Student: The target is a DUF4219 domain-containing protein, with this sequence: MASKNYVQSSIPHFDGHHYNHWSMSMENFLKSKEYWIVVEAGVPKPVAGADDAQRAEIEKEKLKDLYAKNYLFQAIDRAILETIVNKSTAKTIWDSMKKKYQGNERARMMAIANKMRIHGENLKDVAIVENIL

The starting minibinder is: SAIKRRTRSKLRYFARLARKARDPRDIDDLLSMAQGAVIGSGIEDPEFEAMVQEIQDLLDAARAAQ

Folding the sequences together gives this model.
């Protein structure tokens, strides 16, 4: 049976450029280690009345968080990592990176499209046709 | 699938912008967006690979002209 999923086998390095490519690659890497859920959702907190089994499961999730955090420390350029204020969990590191870099890509796409309008390209007509289809 | 159709539409849009772009940095950003879209789709498709390669070729050509 042939696999259709991308598998990221090495830690992808983030040097400040190409955030979207890096973030998708890093997500796949963390999924392959089964650490993605603690990065995405964070370590669950115990509810009132949690029994010993529930508390032990939370400790396992804390260990996954530590491993995920260590991988993020290895992946992200030191100068960039130093700009992150809250490094207490893998989730806080990930969310800080997302906040800092994700919005820039949409803004860059819009800037590129505007340069094309200066050259007389009508991108709105193409978008209108695509919306009808 | 809906994911595949949406990914193809994104790649076509990025490639169209890359063909019109003059600045290699703009083409480089479009390449990154295209690569990210393919990875995010989870789909291995020769058509997607070819579309990403077209943007890469445009980048290489723009850098060589500098």
């Amino acid at each position: 049976m042939a696999s259709k999923n991308y598998v990221q086998s090495s830690i992808p390095h983030f040097d400040g450029h190409h955030y979207n490519h890096w973030s998708m690659s890093m997500e796949n890497f963390l999924k392959s280690k089964e650490y993605w859920i603690v990065v995405e959702a964070g370590v669950p907190k115990p509810v009132a009345g949690a029994d010993d089994a529930q508390r032990a499961e939370i400790e396992k999730e804390k260990l996954k968080d530590l491993y995920a955090k260590n991988y993020l420390f290895q992946a992200i350029d030191r100068a960039i990592l130093e700009t992150i204020v809250n490094k207490s969990t893998a989730k806080t590191i990930w969310d800080s990176m997302k906040k800092k870099y994700q919005g820039n890509e949409r803004a860059r796409m819009m800037a590129i499209a505007n340069k094309m309008r200066i050259h007389g390209e009508n991108l709105k007509d193409v978008a209108i046709v695509e919306n009808i289809l | 699938s809906a994911i595949k159709r949406r990914t193809r539409s994104k790649l076509r849009y990025f490639a169209r912008l890359a063909r019109k772009a003059r600045d290699p940095r703009d083409i480089d950003d479009l390449l990154s967006m295209a690569q990210g879209a393919v990875i995010g789709s989870g789909i291995e498709d020769p058509e997607f690979e070819a579309m990403v390669q077209e943007i890469q070729d445009l980048l290489d050509a723009a850098r060589a002209a500098q």

Tutor: Every structure and every effect on binding discussed here is predicted by computation, not measured.

Student: The first candidate is D26F, in the binder's second helix. What does Asp26 touch, and what happens?

Tutor: The starting design has no reliable placement on the target, so its contacts are unknown. The swap reduces predicted binding. The variant cannot be placed reliably either, which leaves the cause open.

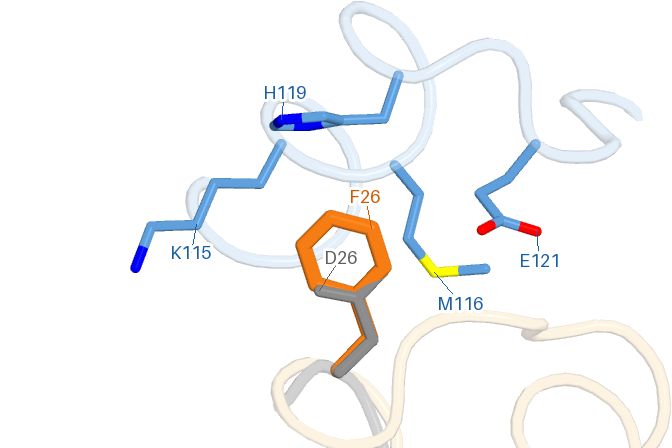
D26F near target Lys115, Met116 and Glu121, with the old binder overlaid on the new pose, the old side chain gray, the new one orange and target residues blue. Each close-up shows one of several predicted models, with close polar atoms joined by dashes; the description keeps to bonds found in a majority of the models.

Student: What about I39V, further along that helix?

Tutor: Predicted binding is essentially unchanged. Valine is one carbon smaller, and the pose stays uncertain.

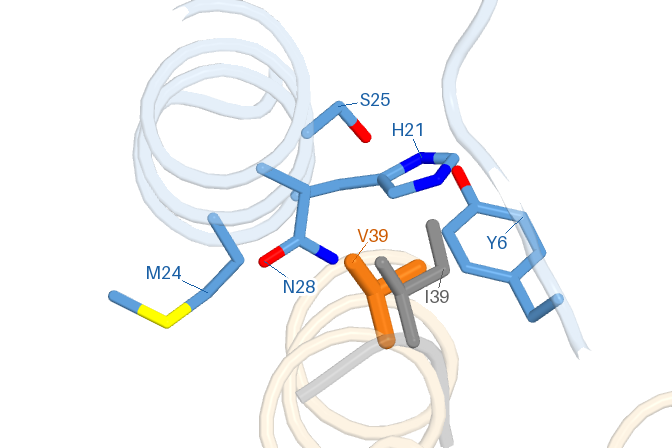
I39V with target Tyr6, Met24 and Ser25.

Student: And R16V/D28F/E44L, in the first helix, the second helix and a loop?

Tutor: The modelled interaction gets weaker. Three charged side chains become hydrophobic at once, and without a trustworthy pose none can be singled out.

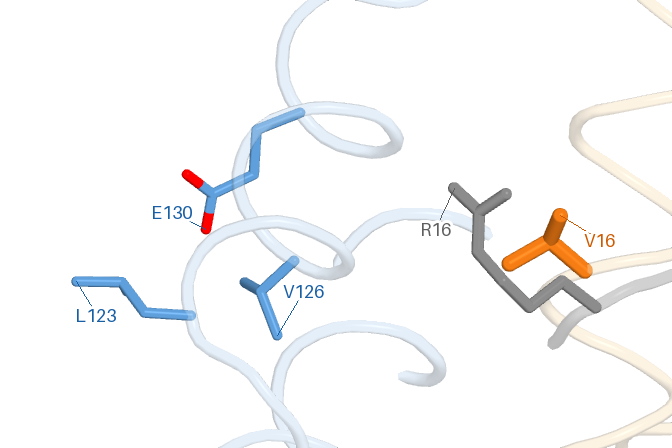
R16V with target Leu123, Val126 and Glu130.

Student: R22Q removes a positive charge from a binder loop. Does that matter?

Tutor: Predicted affinity stays about level, and the binder's position remains unsettled.

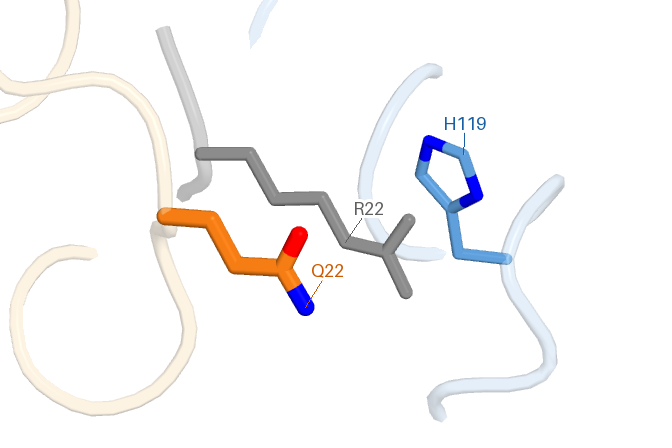
R22Q with target His119.

Student: How about the same exchange in the first helix, R16Q?

Tutor: It makes no real difference to predicted binding, and there are still no dependable contacts to interpret.

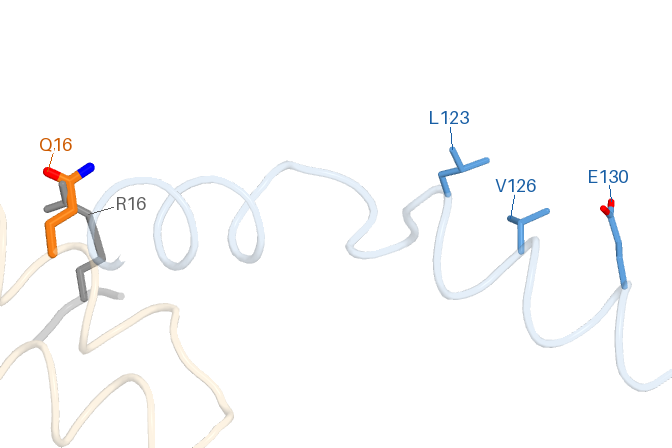
R16Q with target Leu123, Val126 and Glu130.

Student: What does L30Q do in the second helix?

Tutor: Predicted affinity decreases. A polar amide may cost useful hydrophobic surface, but both poses are too doubtful to tell.

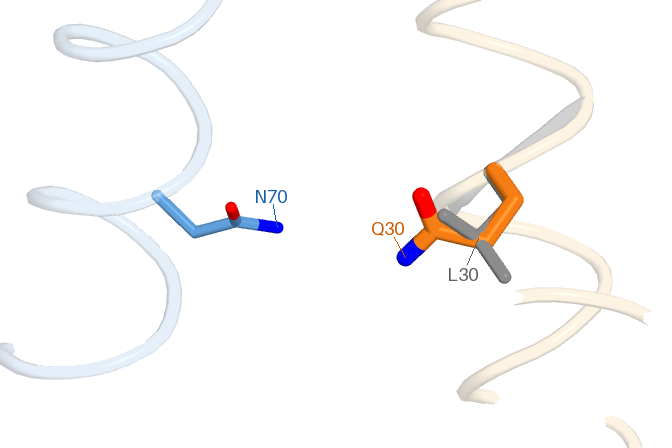
L30Q near target Asn70, with the old binder overlaid on the new pose.

Student: E44Q takes a negative charge out of a binder loop. What is the effect?

Tutor: The modelled interaction is much as before. Neither version has a reliable pose, so there are no contacts to compare. The starting design remains the running best.

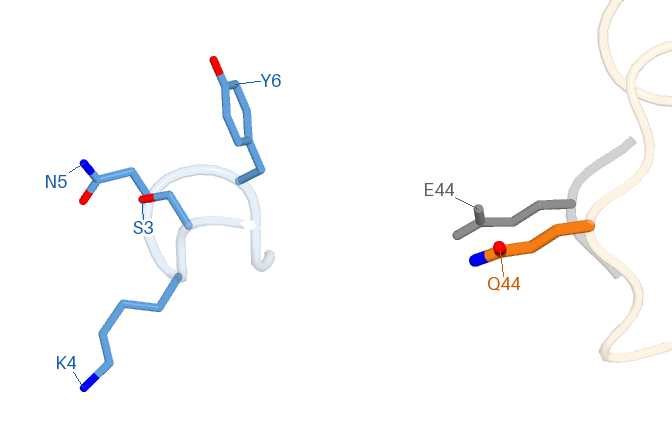
E44Q with target Lys4, Asn5 and Tyr6.

Student: M33A shortens a side chain in the second helix. What follows?

Tutor: The partners of the binder's Met33 are unknown, but predicted binding is improved, and this becomes the running best. The binder now takes a credible pose, with its Ala33 just grazing target Asn20, Glu105 and Met109. Since alanine contributes so little contact, the gain may come from removing a methionine that fits awkwardly.

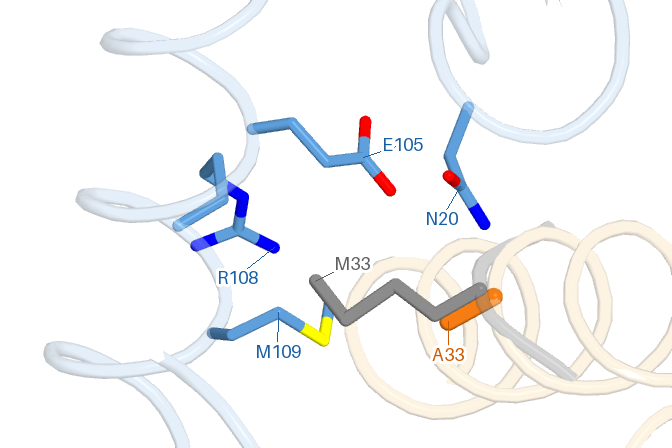
M33A with target Asn20, Glu105, Arg108 and Met109.

Student: Next is D26Y. What is the binder's Asp26 doing in this pose?

Tutor: It forms salt bridges with target Arg108 and Lys115 and rests against Ile112. With tyrosine, predicted affinity decreases sharply, and the binder no longer has a reliable placement. A bulky neutral ring cannot replace a carboxylate between two positive charges, which probably explains the loss. The aspartate stays.

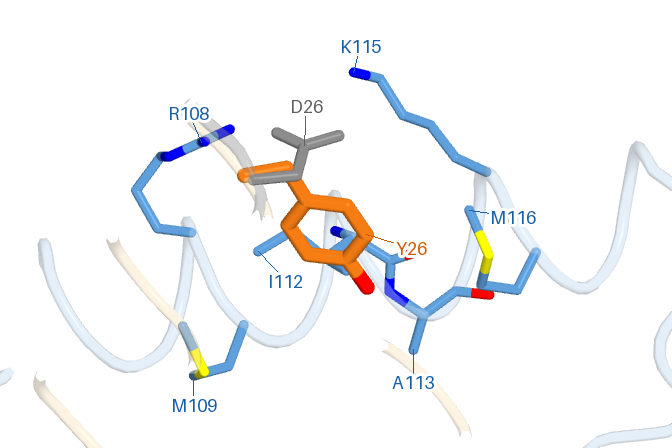
D26Y overlaid on the earlier design's pose, with target Arg108, Ile112 and Lys115.

Student: What about K20L/I39L/E44F?

Tutor: Beforehand, the binder's Lys20, in the first helix, lies against target Met116, its Ile39 meets target Met24, and its loop residue Glu44 only brushes target Asn5 and Tyr6. The modelled interaction gets stronger, so all three swaps carry forward. Leu20 now contacts target Met116 and Glu121, Leu39 reaches target Tyr6, Met24 and Ser25, and Phe44 sits against target Tyr6. Better nonpolar packing around that tyrosine is a plausible reason, though the credit belongs to the set.

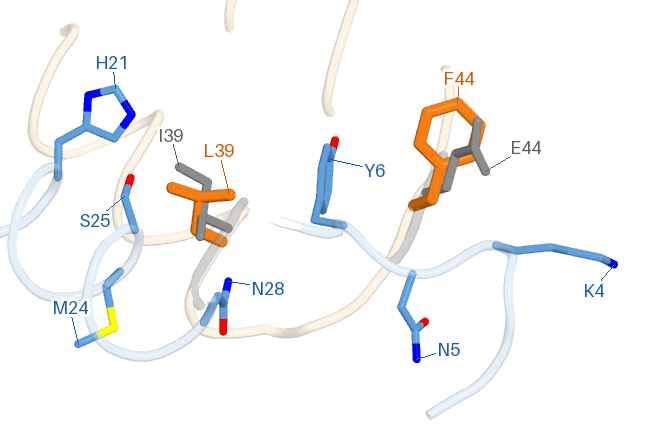
I39L/E44F with target Tyr6, Met24 and Ser25.

Student: L39I undoes one of those swaps, where the binder's leucine touches target Tyr6, Met24 and Ser25. What happens?

Tutor: Predicted binding is about the same. Isoleucine keeps only the contact with target Met24, so leucine's wider reach seems to count for little. The previous gain probably owes more to K20L, E44F or both. The running best keeps Leu39.

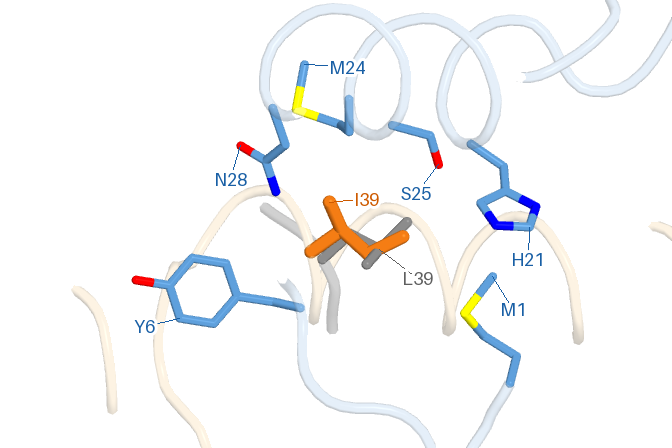
L39I with target Tyr6, Met24 and Ser25.

Student: A33W puts a large ring where the binder's alanine skims target Asn20, Glu105 and Met109. How does it fare?

Tutor: Predicted affinity increases, making this the running best. Trp33 hydrogen-bonds to target Glu105 and nestles against Arg108, Met109 and Ile112. An indole offers a broad, flat surface and an NH donor, which appears to suit this partly greasy, partly charged patch. Methionine's trouble is therefore unlikely to be size alone.

The binder's first helix also changes partners. Its Lys10 and Phe14 gain contact with target Ile132, and Phe14 also with target Met109. Meanwhile its Ser9 and Lys10 lose hydrogen bonds to target Asn131, and its Tyr13 leaves target Ala127. The effect may not be purely local.

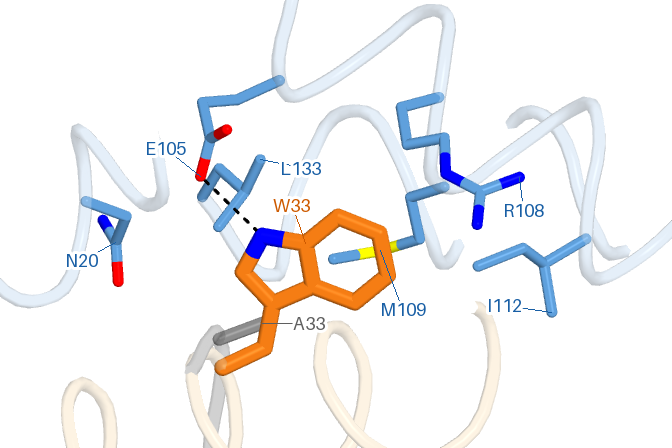
A33W with target Glu105, Arg108, Met109 and Ile112.

Student: The binder's Leu20 now lies against target Met116 and Ile118. What does going back with L20K do?

Tutor: The modelled interaction holds roughly steady. Lysine touches the same two residues, presumably through its hydrocarbon stem, although the binder's Arg16 loses contact with target Ile118. Leu20 stays. This hints that E44F matters most in the earlier trio, but no candidate tests it alone.

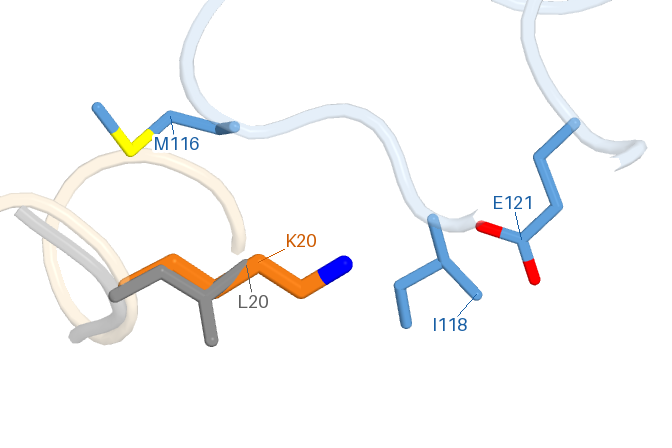
L20K with target Met116, Ile118 and Glu121.

Student: And A21S/W33F/V52I?

Tutor: The binder's Ala21, in a loop, contacts target Met116, and its Trp33 engages target Glu105, Arg108, Met109 and Ile112. Its Val52, in the third helix, has no lasting partner on the target. Predicted binding is reduced, and the swaps are dropped. Ser21 hardly reaches target Met116. Phe33 touches target Glu105 and Met109, but lacks the hydrogen bond and the other two contacts. Packing also disappears between binder Arg16 and target Ile118, and between binder Asp29 and target Arg108. Losing the indole is a likely cause, though the other swaps may contribute.

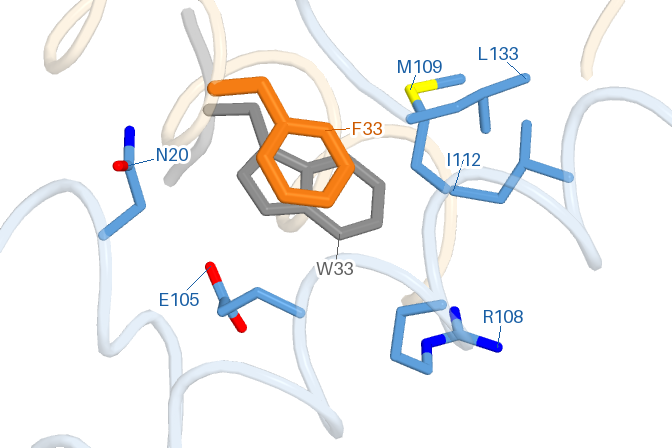
W33F with target Glu105, Arg108, Met109 and Ile112.

Student: D26M/D28H/E49V replaces three acidic residues. What do they touch, and what is the result?

Tutor: The binder's Asp26 pairs with target Arg108 and Lys115 and touches Ile112. Its Asp28 hydrogen-bonds to target His18, and its Glu49, in the third helix, to target Tyr6. The modelled interaction gets much weaker, and no dependable pose remains. Given D26Y, losing the salt bridges could be enough, but the three effects cannot be separated.

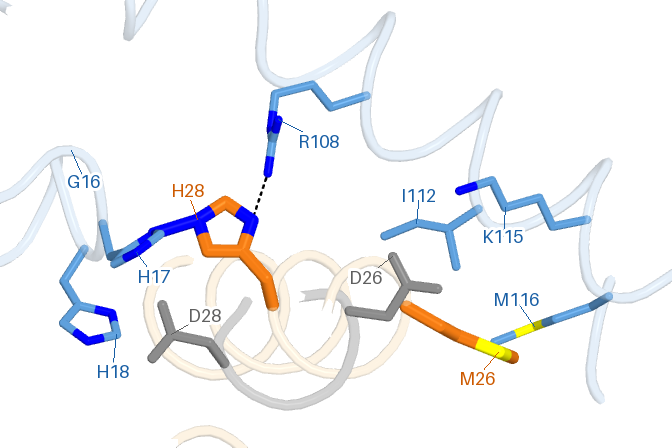
D26M/D28H with target His18, Arg108 and Lys115.

Student: What about F14L/D26Q/G42S?

Tutor: The binder's Phe14 rests on target Met109 and Ile132, its Asp26 holds the two salt bridges, and its loop residue Gly42 makes no consistent contact. Predicted affinity decreases greatly, so the running best stands. Gln26 still touches target Ile112 but forms neither bridge. Leu14 only grazes target Met109, as Ser42 does target Tyr6. Binder residues 16, 20 and 21 lose packing around target Met116 and Ile118, and new contacts from binder residues 28, 30 and 32 evidently do not compensate. Glutamine is polar but neutral, which again suggests a need for charge, although the smaller side chain at binder position 14 may share the blame.

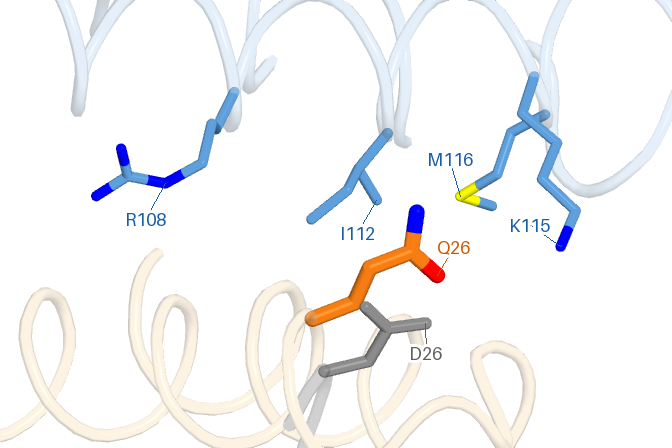
D26Q with target Arg108, Ile112 and Lys115.

Student: Which design comes out best overall?

Tutor: The one carrying K20L/M33W/I39L/E44F relative to the start. Its predicted binding is greatly improved, and its interface is modelled with moderate confidence. Its sequence is: SAIKRRTRSKLRYFARLARLARDPRDIDDLLSWAQGAVLGSGIFDPEFEAMVQEIQDLLDAARAAQ

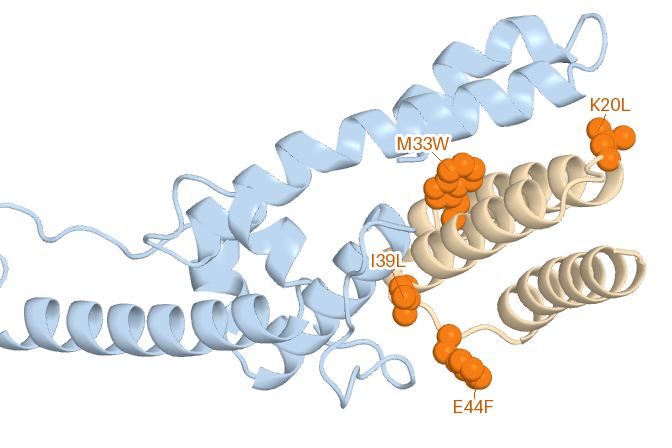
The whole final complex, with the target pale blue, the binder pale orange and the side chains that differ from the start as orange spheres.

Student: So what does this target want from a binder?

Tutor: The predictions favor two features most clearly: aspartate at binder position 26, pairing with target Arg108 and Lys115, and tryptophan at 33, covering target Met109 and Ile112 while hydrogen-bonding to Glu105.

Around them, the model places the binder's hydrophobic Phe14, Leu17 and Leu30 along the target surface formed by Met109, Ile112, Met116 and Ile132. The binder's Phe44 and Glu49 meet target Tyr6, and its Asp28 and Asp29 hydrogen-bond to target His18, though the individual worth of these contacts is less certain. Binder position 20 accepts leucine or lysine, and 39 accepts leucine or isoleucine.

The predictions argue against neutral replacements at binder position 26, against methionine at 33 and, more tentatively, against glutamine at 30 or smaller side chains in place of Phe14 and Trp33.